The target was a DUF488 domain-containing protein from the Bacillus cereus group.

Target sequence: MNGTLYCVCISRIKDLPDIDLKFFAVRVKKFLPDGWEYIDSLAPSKRLFSDTQNFKKEGSWNEESFQKFYKPRFRDEITNNHQAKADLKRMVLELRSGKDVAFACYCGNHQICHRGIIGEIFENVGFQVIYI

Starting minibinder: SRREDYRRFARVFRRSFRVLYEHEPLRDIADFLLDVSFEQYRKLTGGGDFDPAGIARYLRREQRDAYEFIRYDAPDLVSPELLEEIRRALLQ

Computed backbone of the complex, before any changes:
Amino acid sequence: MNGTLYCVCISRIKDLPDIDLKFFAVRVKKFLPDGWEYIDSLAPSKRLFSDTQNFKKEGSWNEESFQKFYKPRFRDEITNNHQAKADLKRMVLELRSGKDVAFACYCGNHQICHRGIIGEIFENVGFQVIYI
Amino acid sequence: SRREDYRRFARVFRRSFRVLYEHEPLRDIADFLLDVSFEQYRKLTGGGDFDPAGIARYLRREQRDAYEFIRYDAPDLVSPELLEEIRRALLQ
């Protein structure tokens, strides 16, 4: 029986069950909590962040711009990043061994952030995903 | 004691990062930063020397990292105007 992927907001990491493999997918490493592993390969690039800020400045950051611009761009960044593929494979292997995995980033709304995109990738291949 | 160390650290942290506590949407992430910074400082010092001046010096070096964390990893919490206010408060 496969483990569960927990896609969690940073402010909610205290609500997680005991989990061995816990990934912190952020740009800034400094505030890494104990027991979490920093992985920048699955966080959006600074360029993607910068381009996204233009949408926010114009008041057009929404579900449509997320689906049409951010999501394809983030998927492309992962596809072109060997370390991102290795980190995803590591998550798959842990889940297939029956162990849970946690994946944290900021953003309270997973539907418009990279935490949601990662969760969707794992759902599409048949894993159970819980969003906190 | 760890509880007393936390109280001393948190008092200085809330003063050093006051700008974050002045804005309700930032309070949860500010408390996250406090908790992580406390554990890091406790490990650094061996858990037993929580003098306010030492804490303040440590936190002054973290202010840029906190600004960048909010900018890149919590951008949905801030307008450009609020982000600039934070930059001015933390990076002076």

All structures and binding effects described here were computed, and none was measured.

## Round 1: R71Y

R71, in helix 3 of the binder, only grazed target F49. The R71Y variant was predicted to bind more tightly than the starting design and became the baseline, the design on which further mutations were made. Y71 packed against F49, probably because an aromatic ring offered that side chain a better surface than a flexible, charged arginine.

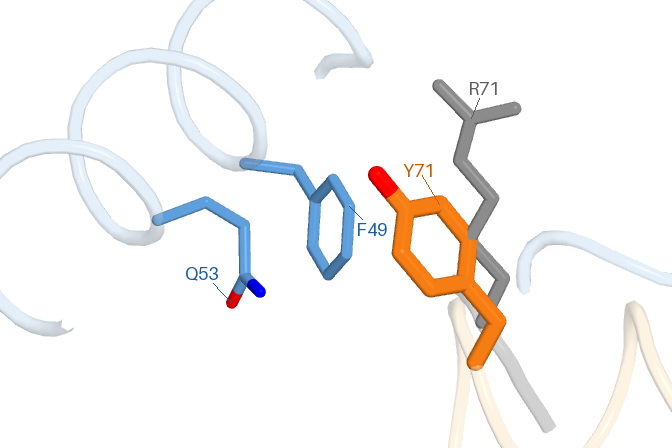
R71Y beside target F49 and Q53, with the old side chain gray, the new one orange and target residues blue. These views use one predicted model apiece and draw its polar contacts as dashes; only those that persist from model to model count as bonds in the text.

## Round 2: S37A, E68V, Y71F

Binder S37 and E68 lightly touched target F31 and V28, respectively, while Y71 rested on target F49. As a result of S37A, E68V and Y71F, much predicted affinity was lost, and the baseline was kept. A37 made no stable contact, V68 still only brushed V28, and F71 stayed on F49. Elsewhere, the salt bridge from binder D76 to target K56 disappeared. This round could not separate the three effects.

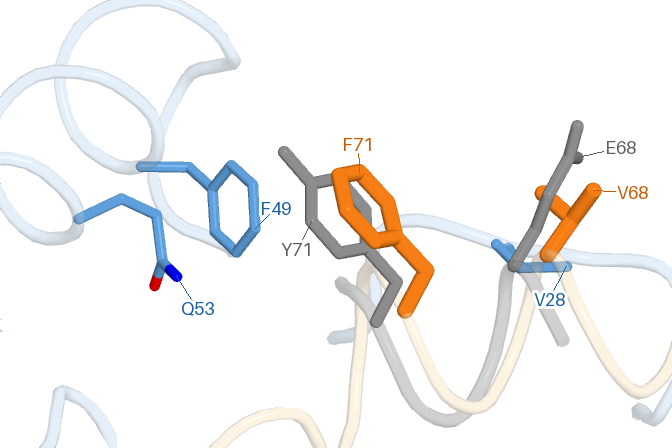
Y71F and E68V near target V28, F49 and Q53.

## Round 3: I29W, Q40M, A74V

Binder I29 and A74 packed against target Y106, and Q40 hydrogen-bonded to the backbone of target K30. Together, I29W, Q40M and A74V yielded a far looser binder in the prediction. The variant could not be placed reliably on the target. Crowding around Y106 and methionine's inability to replace the hydrogen bond were both plausible causes.

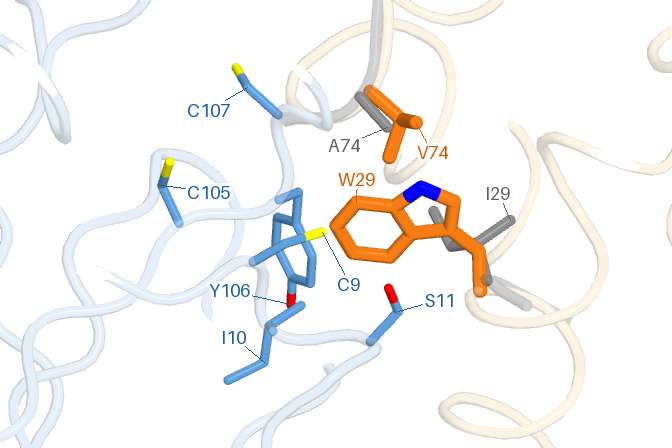
I29W and A74V near target I10, S11, Y106 and C107.

## Round 4: I29V, L33F, F69I

Binder I29 contacted target Y106, L33 lay against target F31, and F69 reached target I10, V26, V28 and F31. The I29V, L33F and F69I variant was expected to bind less tightly than the baseline. V29 kept its packing but lost a backbone hydrogen bond to Y106, F33 added contact with Y106, and I69 exchanged I10 and V26 for target K30 and Y106. Polar links to target K14 and K30 also vanished, suggesting that the interface had shifted.

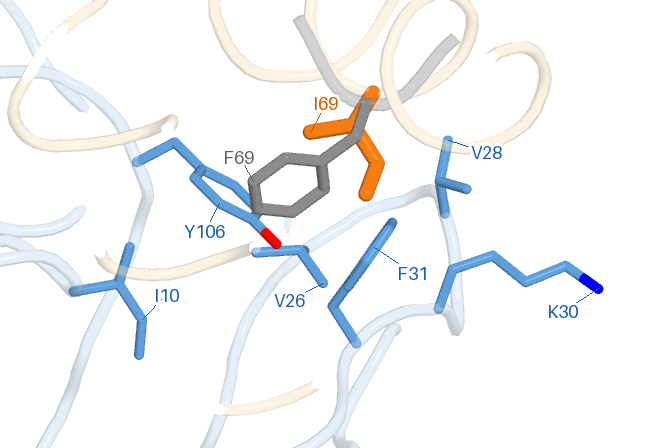
F69I among target I10, V26, V28, K30, F31 and Y106.

## Round 5: F32Y, E62V, D73S

Binder F32 sat against target I10, F24 and P33, E62 formed a salt bridge with target K30, and D73 hydrogen-bonded to the backbone of target R27 and V28. With F32Y, E62V and D73S, computed affinity fell sharply. Y32 gained a hydrogen bond to the backbone of target F31, and V62 packed on that residue. However, the E62 salt bridge was gone and S73 made only glancing contacts, losses that probably outweighed the gains.

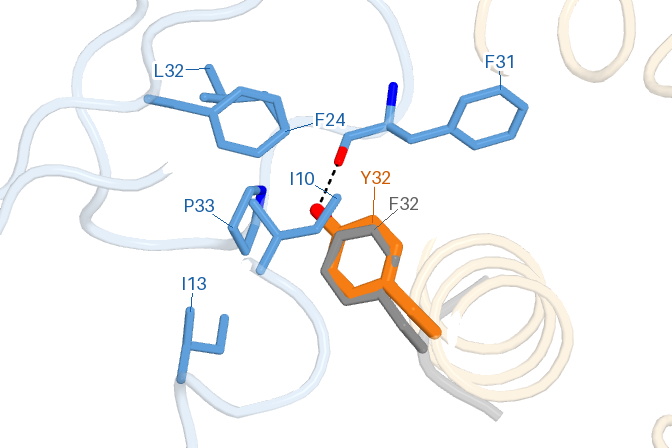
F32Y near target I10, F24, F31 and P33.

## Round 6: L33M

L33, in binder helix 2, leaned on target F31. Applied to the baseline, L33M yielded a much weaker predicted binder. M33 still packed on F31, so the contacts did not explain the drop.

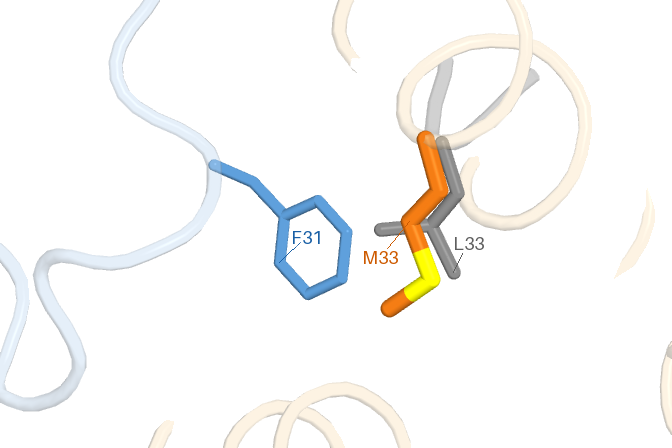
L33M beside target F31.

## Round 7: D28E

D28, also in binder helix 2, skimmed target S11 and Y106. The D28E variant was modelled as binding far less tightly than the baseline. The longer E28 packed against S11 and hydrogen-bonded to it. These added contacts left the loss unexplained and showed that a new hydrogen bond need not improve a design.

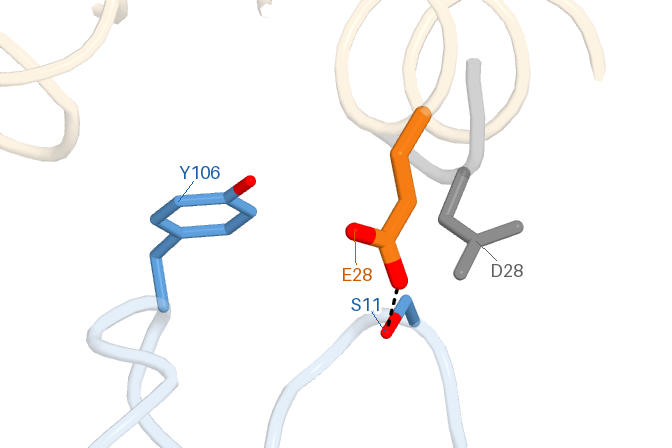
D28E near target S11 and Y106.

## Round 8: Q40M, A66E, F69H

Binder Q40 bonded to the backbone of target K30, while A66 and F69 covered the hydrophobic patch around target F31. As a result of Q40M, A66E and F69H, predicted affinity dropped steeply. No dependable model of the complex emerged. Placing a charge and a polar ring against nonpolar side chains was probably costly, as removing the glutamine amide may also have been.

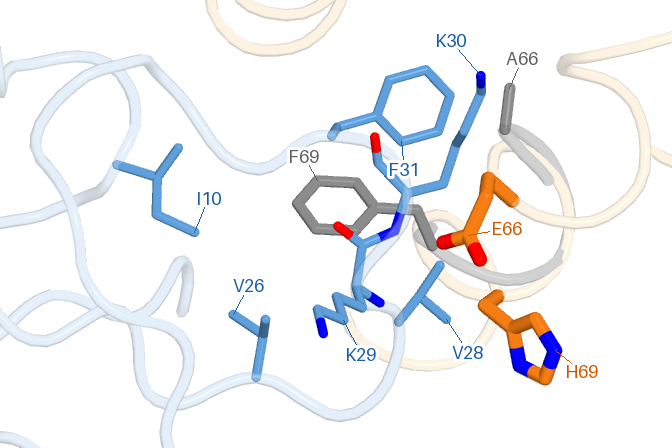
F69H and A66E, laid onto the earlier design's pose, near target I10, V26, V28 and F31.

## Round 9: A66V, E68K, Y72F

In binder helix 3, A66 touched target F31, E68 grazed target V28, and Y72 lay across target R27, V28 and F49. Combining A66V, E68K and Y72F yielded a looser binder in the calculation. Each new residue kept the old partners, but binder E62 stopped packing on target K30, and binder F69 on target V26. The helix may have sat slightly differently, though no single mutation could be blamed.

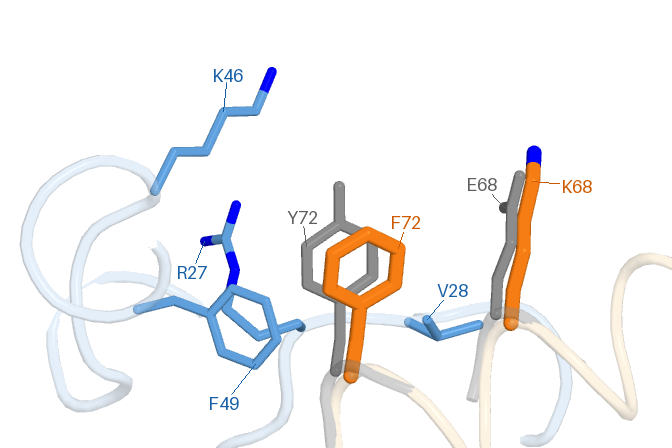
Y72F and E68K near target R27, V28, K46 and F49.

## Round 10: V36A

V36, in binder helix 2, nestled against target F31 and P33. The V36A variant was predicted to bind much less tightly than the baseline. Its position on the target was uncertain, so new contacts could not be assigned. Alanine was probably too small to fill the hydrophobic space that valine had occupied.

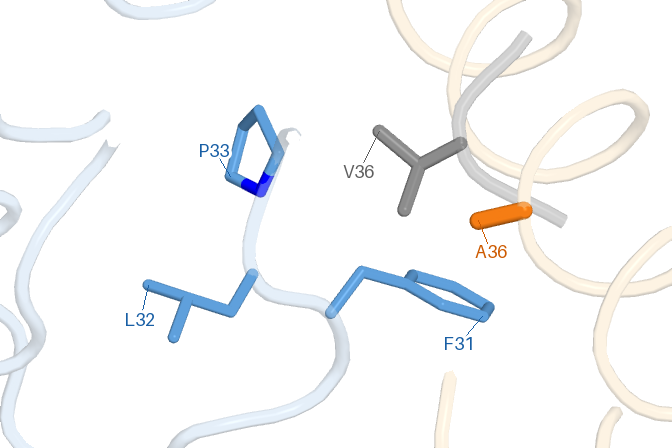
V36A beside target F31, L32 and P33.

## Round 11: F69I

From binder helix 3, the F69 ring spanned target I10, V26, V28 and F31. With F69I alone, a great deal of predicted affinity was lost. I69 kept V28 and F31 and reached target Y106, but gave up I10 and V26, as in round 4. Binder E62 and A66 also lost their contacts. A smaller, branched side chain apparently could not stand in for the broad ring.

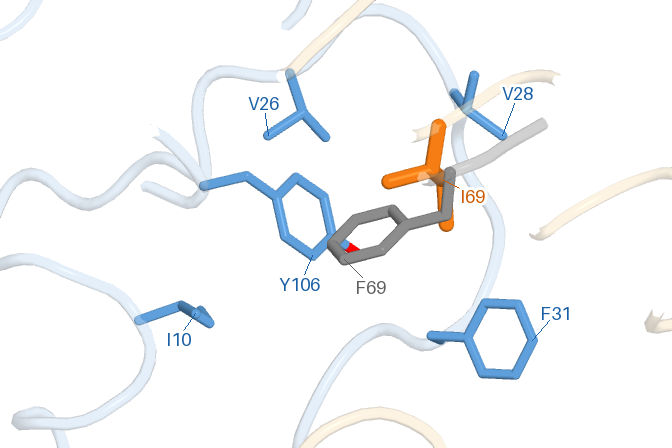
F69I among target I10, V26, V28, F31 and Y106.

## Round 12: L77V

L77, in the binder loop after helix 3, rested against target Y106. L77V yielded a binder predicted to be looser than the baseline. V77 still reached Y106, but neighboring binder D76 lost its salt bridge with target K56 and packed on target C107. The shorter side chain may have drawn the loop into a less favorable position.

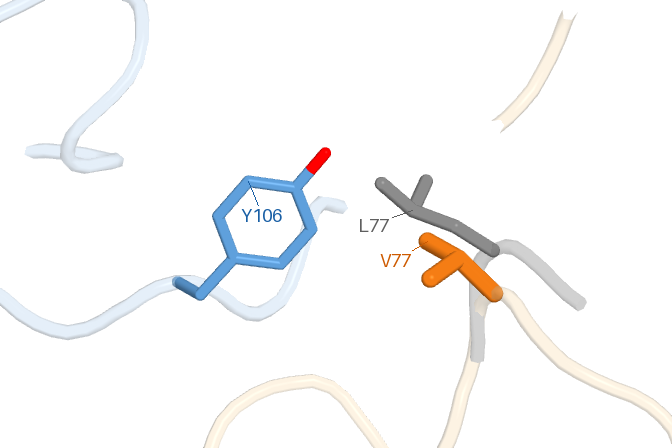
L77V beside target Y106.

## Round 13: I29L, D65E, L77M

Binder I29 and L77 both contacted target Y106, and D65 lay against target K30 and F31. The I29L, D65E and L77M variant was expected to bind more weakly than the baseline. E65 retained both partners, whereas L29 had no persistent contact and M77 only skimmed Y106. Poorer packing around that tyrosine was a likely cause.

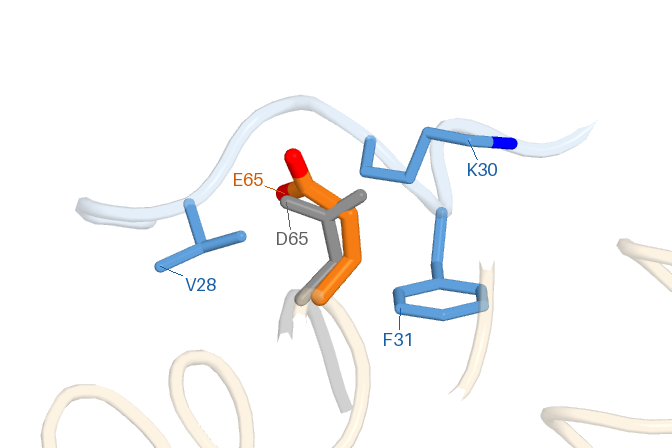
D65E near target V28, K30 and F31.

## Round 14: Y71F

Binder Y71, carried forward from round 1, packed against target F49. As a result of Y71F, computed affinity fell far below the baseline. F71 still packed on F49, while binder E62 lost its packing on target K30. The hydroxyl therefore seemed to matter, although no hydrogen bond to the target explained why. This mutation could have accounted for much of the loss in round 2.

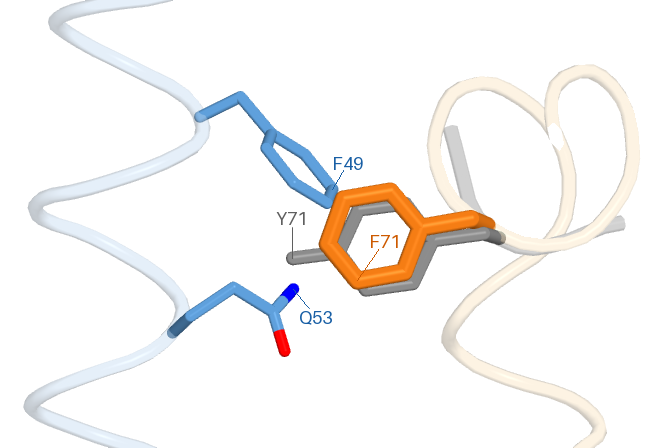
Y71F beside target F49 and Q53.

## Round 15: D65L

D65, in binder helix 3, touched target K30 and F31. Applied alone, D65L yielded a weaker predicted binder. L65 kept both contacts, and binder Q40 gained a hydrogen bond to K30, but binder E62 no longer packed on that lysine. The bulkier leucine may have disturbed the arrangement around it.

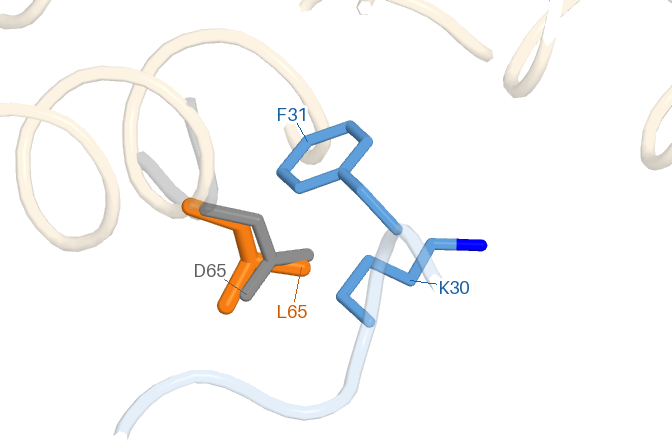
D65L beside target K30 and F31.

## Round 16: F32I, F69Y, D73L

Binder F32 and F69 covered hydrophobic target residues including I10, F24 and F31, while D73 bonded to the backbone of target R27 and V28. The F32I, F69Y and D73L variant was predicted to bind far less tightly than the baseline. No trustworthy binding geometry was found. Leucine could not accept the aspartate's hydrogen bonds, and altering both aromatic residues may have compounded the damage.

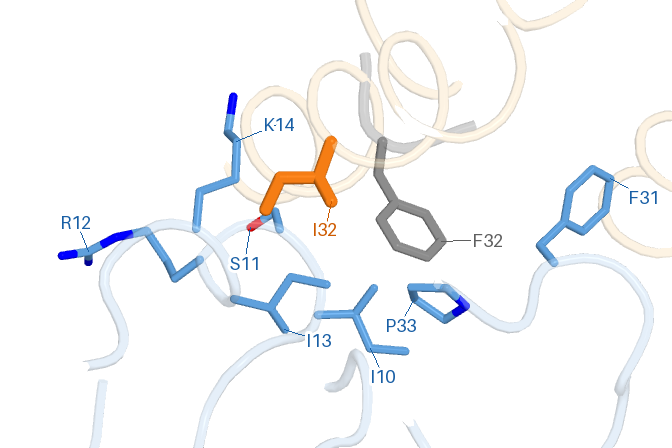
F32I, laid onto the earlier design's pose, near target I10, I13, F31 and P33.

## Round 17: P75K

P75, in the binder loop, sat against target F49. With P75K, much of the modelled affinity was lost. K75 still packed on F49, but binder F69 lost contact with target V26. Proline's rigidity may have held the loop in shape, and a positive charge near target K56 may have been unfavorable.

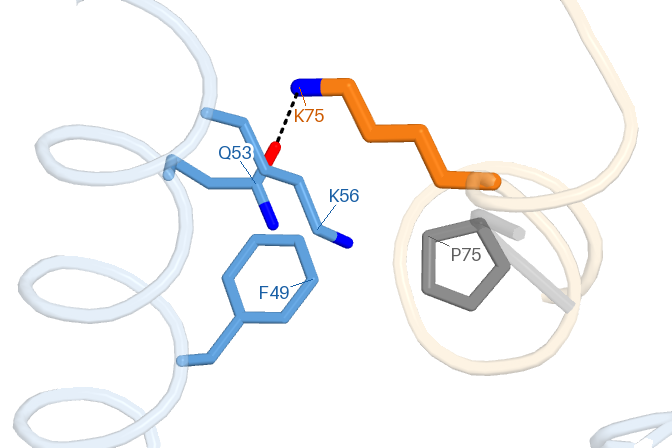
P75K near target F49, Q53 and K56.

## Round 18: L33M, D65A, P80D

Binder L33 touched target F31, D65 touched target K30 and F31, and P80 in helix 4 had no lasting target contact. Together, L33M, D65A and P80D yielded a tighter predicted binder, which became the new baseline. M33 and A65 kept the same partners and D80 stayed off the interface, so the contacts offered no clear explanation.

Alanine may have avoided the cost of partly burying a carboxylate beside F31, without the bulk of leucine or glutamate, or D80 may have acted through the binder's fold. Neither was tested alone. Because L33M by itself had fared very badly, its effect was apparently offset or altered by the other mutations.

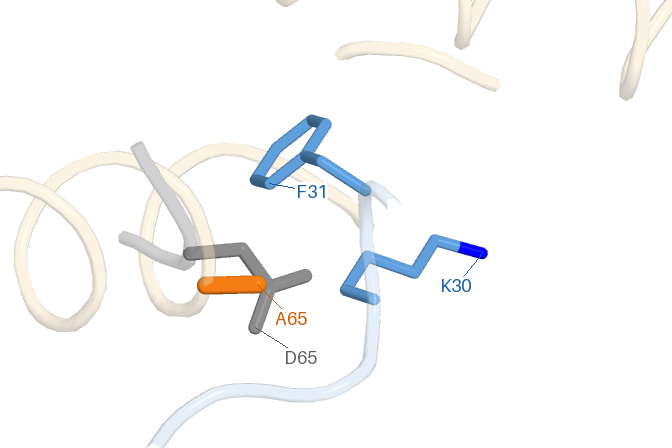
D65A beside target K30 and F31.

## Round 19: P25Q

P25, in binder helix 2, made no consistent contact with the target. The P25Q variant was expected to bind about as well as the new baseline and was not carried forward. Q25 also stayed clear of the target, which probably explained the tolerance.

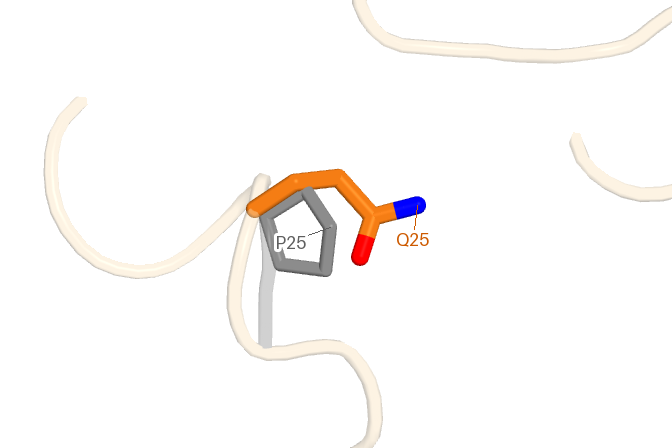
P25Q, with no target residue close enough to be drawn.

## The resulting design

The best design came from round 18 and carried L33M, D65A, R71Y and P80D. It was predicted to bind far more tightly than the starting design, with a confidently modelled interface.

Final sequence: SRREDYRRFARVFRRSFRVLYEHEPLRDIADFMLDVSFEQYRKLTGGGDFDPAGIARYLRREQRAAYEFIYYDAPDLVSDELLEEIRRALLQ

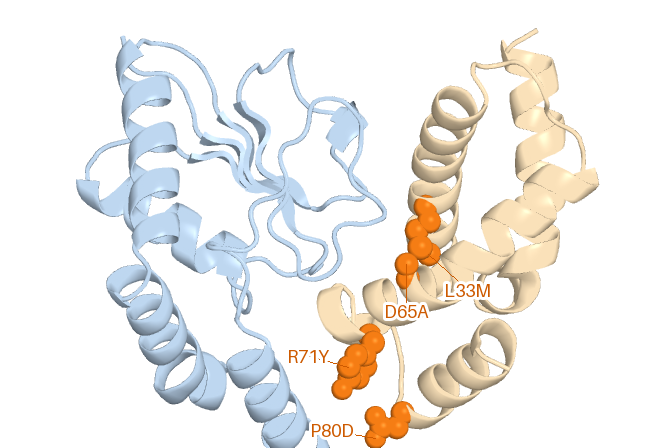
The final complex, with the target pale blue, the binder pale orange and side chains that differ from the start as orange spheres.

## What the predictions favored

The predictions favored close hydrophobic packing on target I10, F24, V26, V28, F31 and P33, supplied chiefly by binder F32, V36 and F69. Shrinking V36 or F69 alone was very costly. Small side chains at binder positions 65 and 66 appeared to suit the surface beside target F31, while methionine at 33 was favored only alongside D65A and P80D.

Around target F49, the preferred binder residues were tyrosine at 71, over both arginine and phenylalanine, and proline at 75, with Y72 packing alongside. Target Y106 was best served by the original I29, A74 and L77.

Polar contacts completed the interface. Binder D73 and Q40 hydrogen-bonded to the target backbone, and binder D35, K43, E62 and D76 paired with target K14, D34, K30 and K56, respectively, although none was tested singly. The predictions argued against combinations that removed these backbone bonds or put polar groups on the hydrophobic patch, and against assuming that conservative mutations such as D28E, Y71F or L77V were harmless.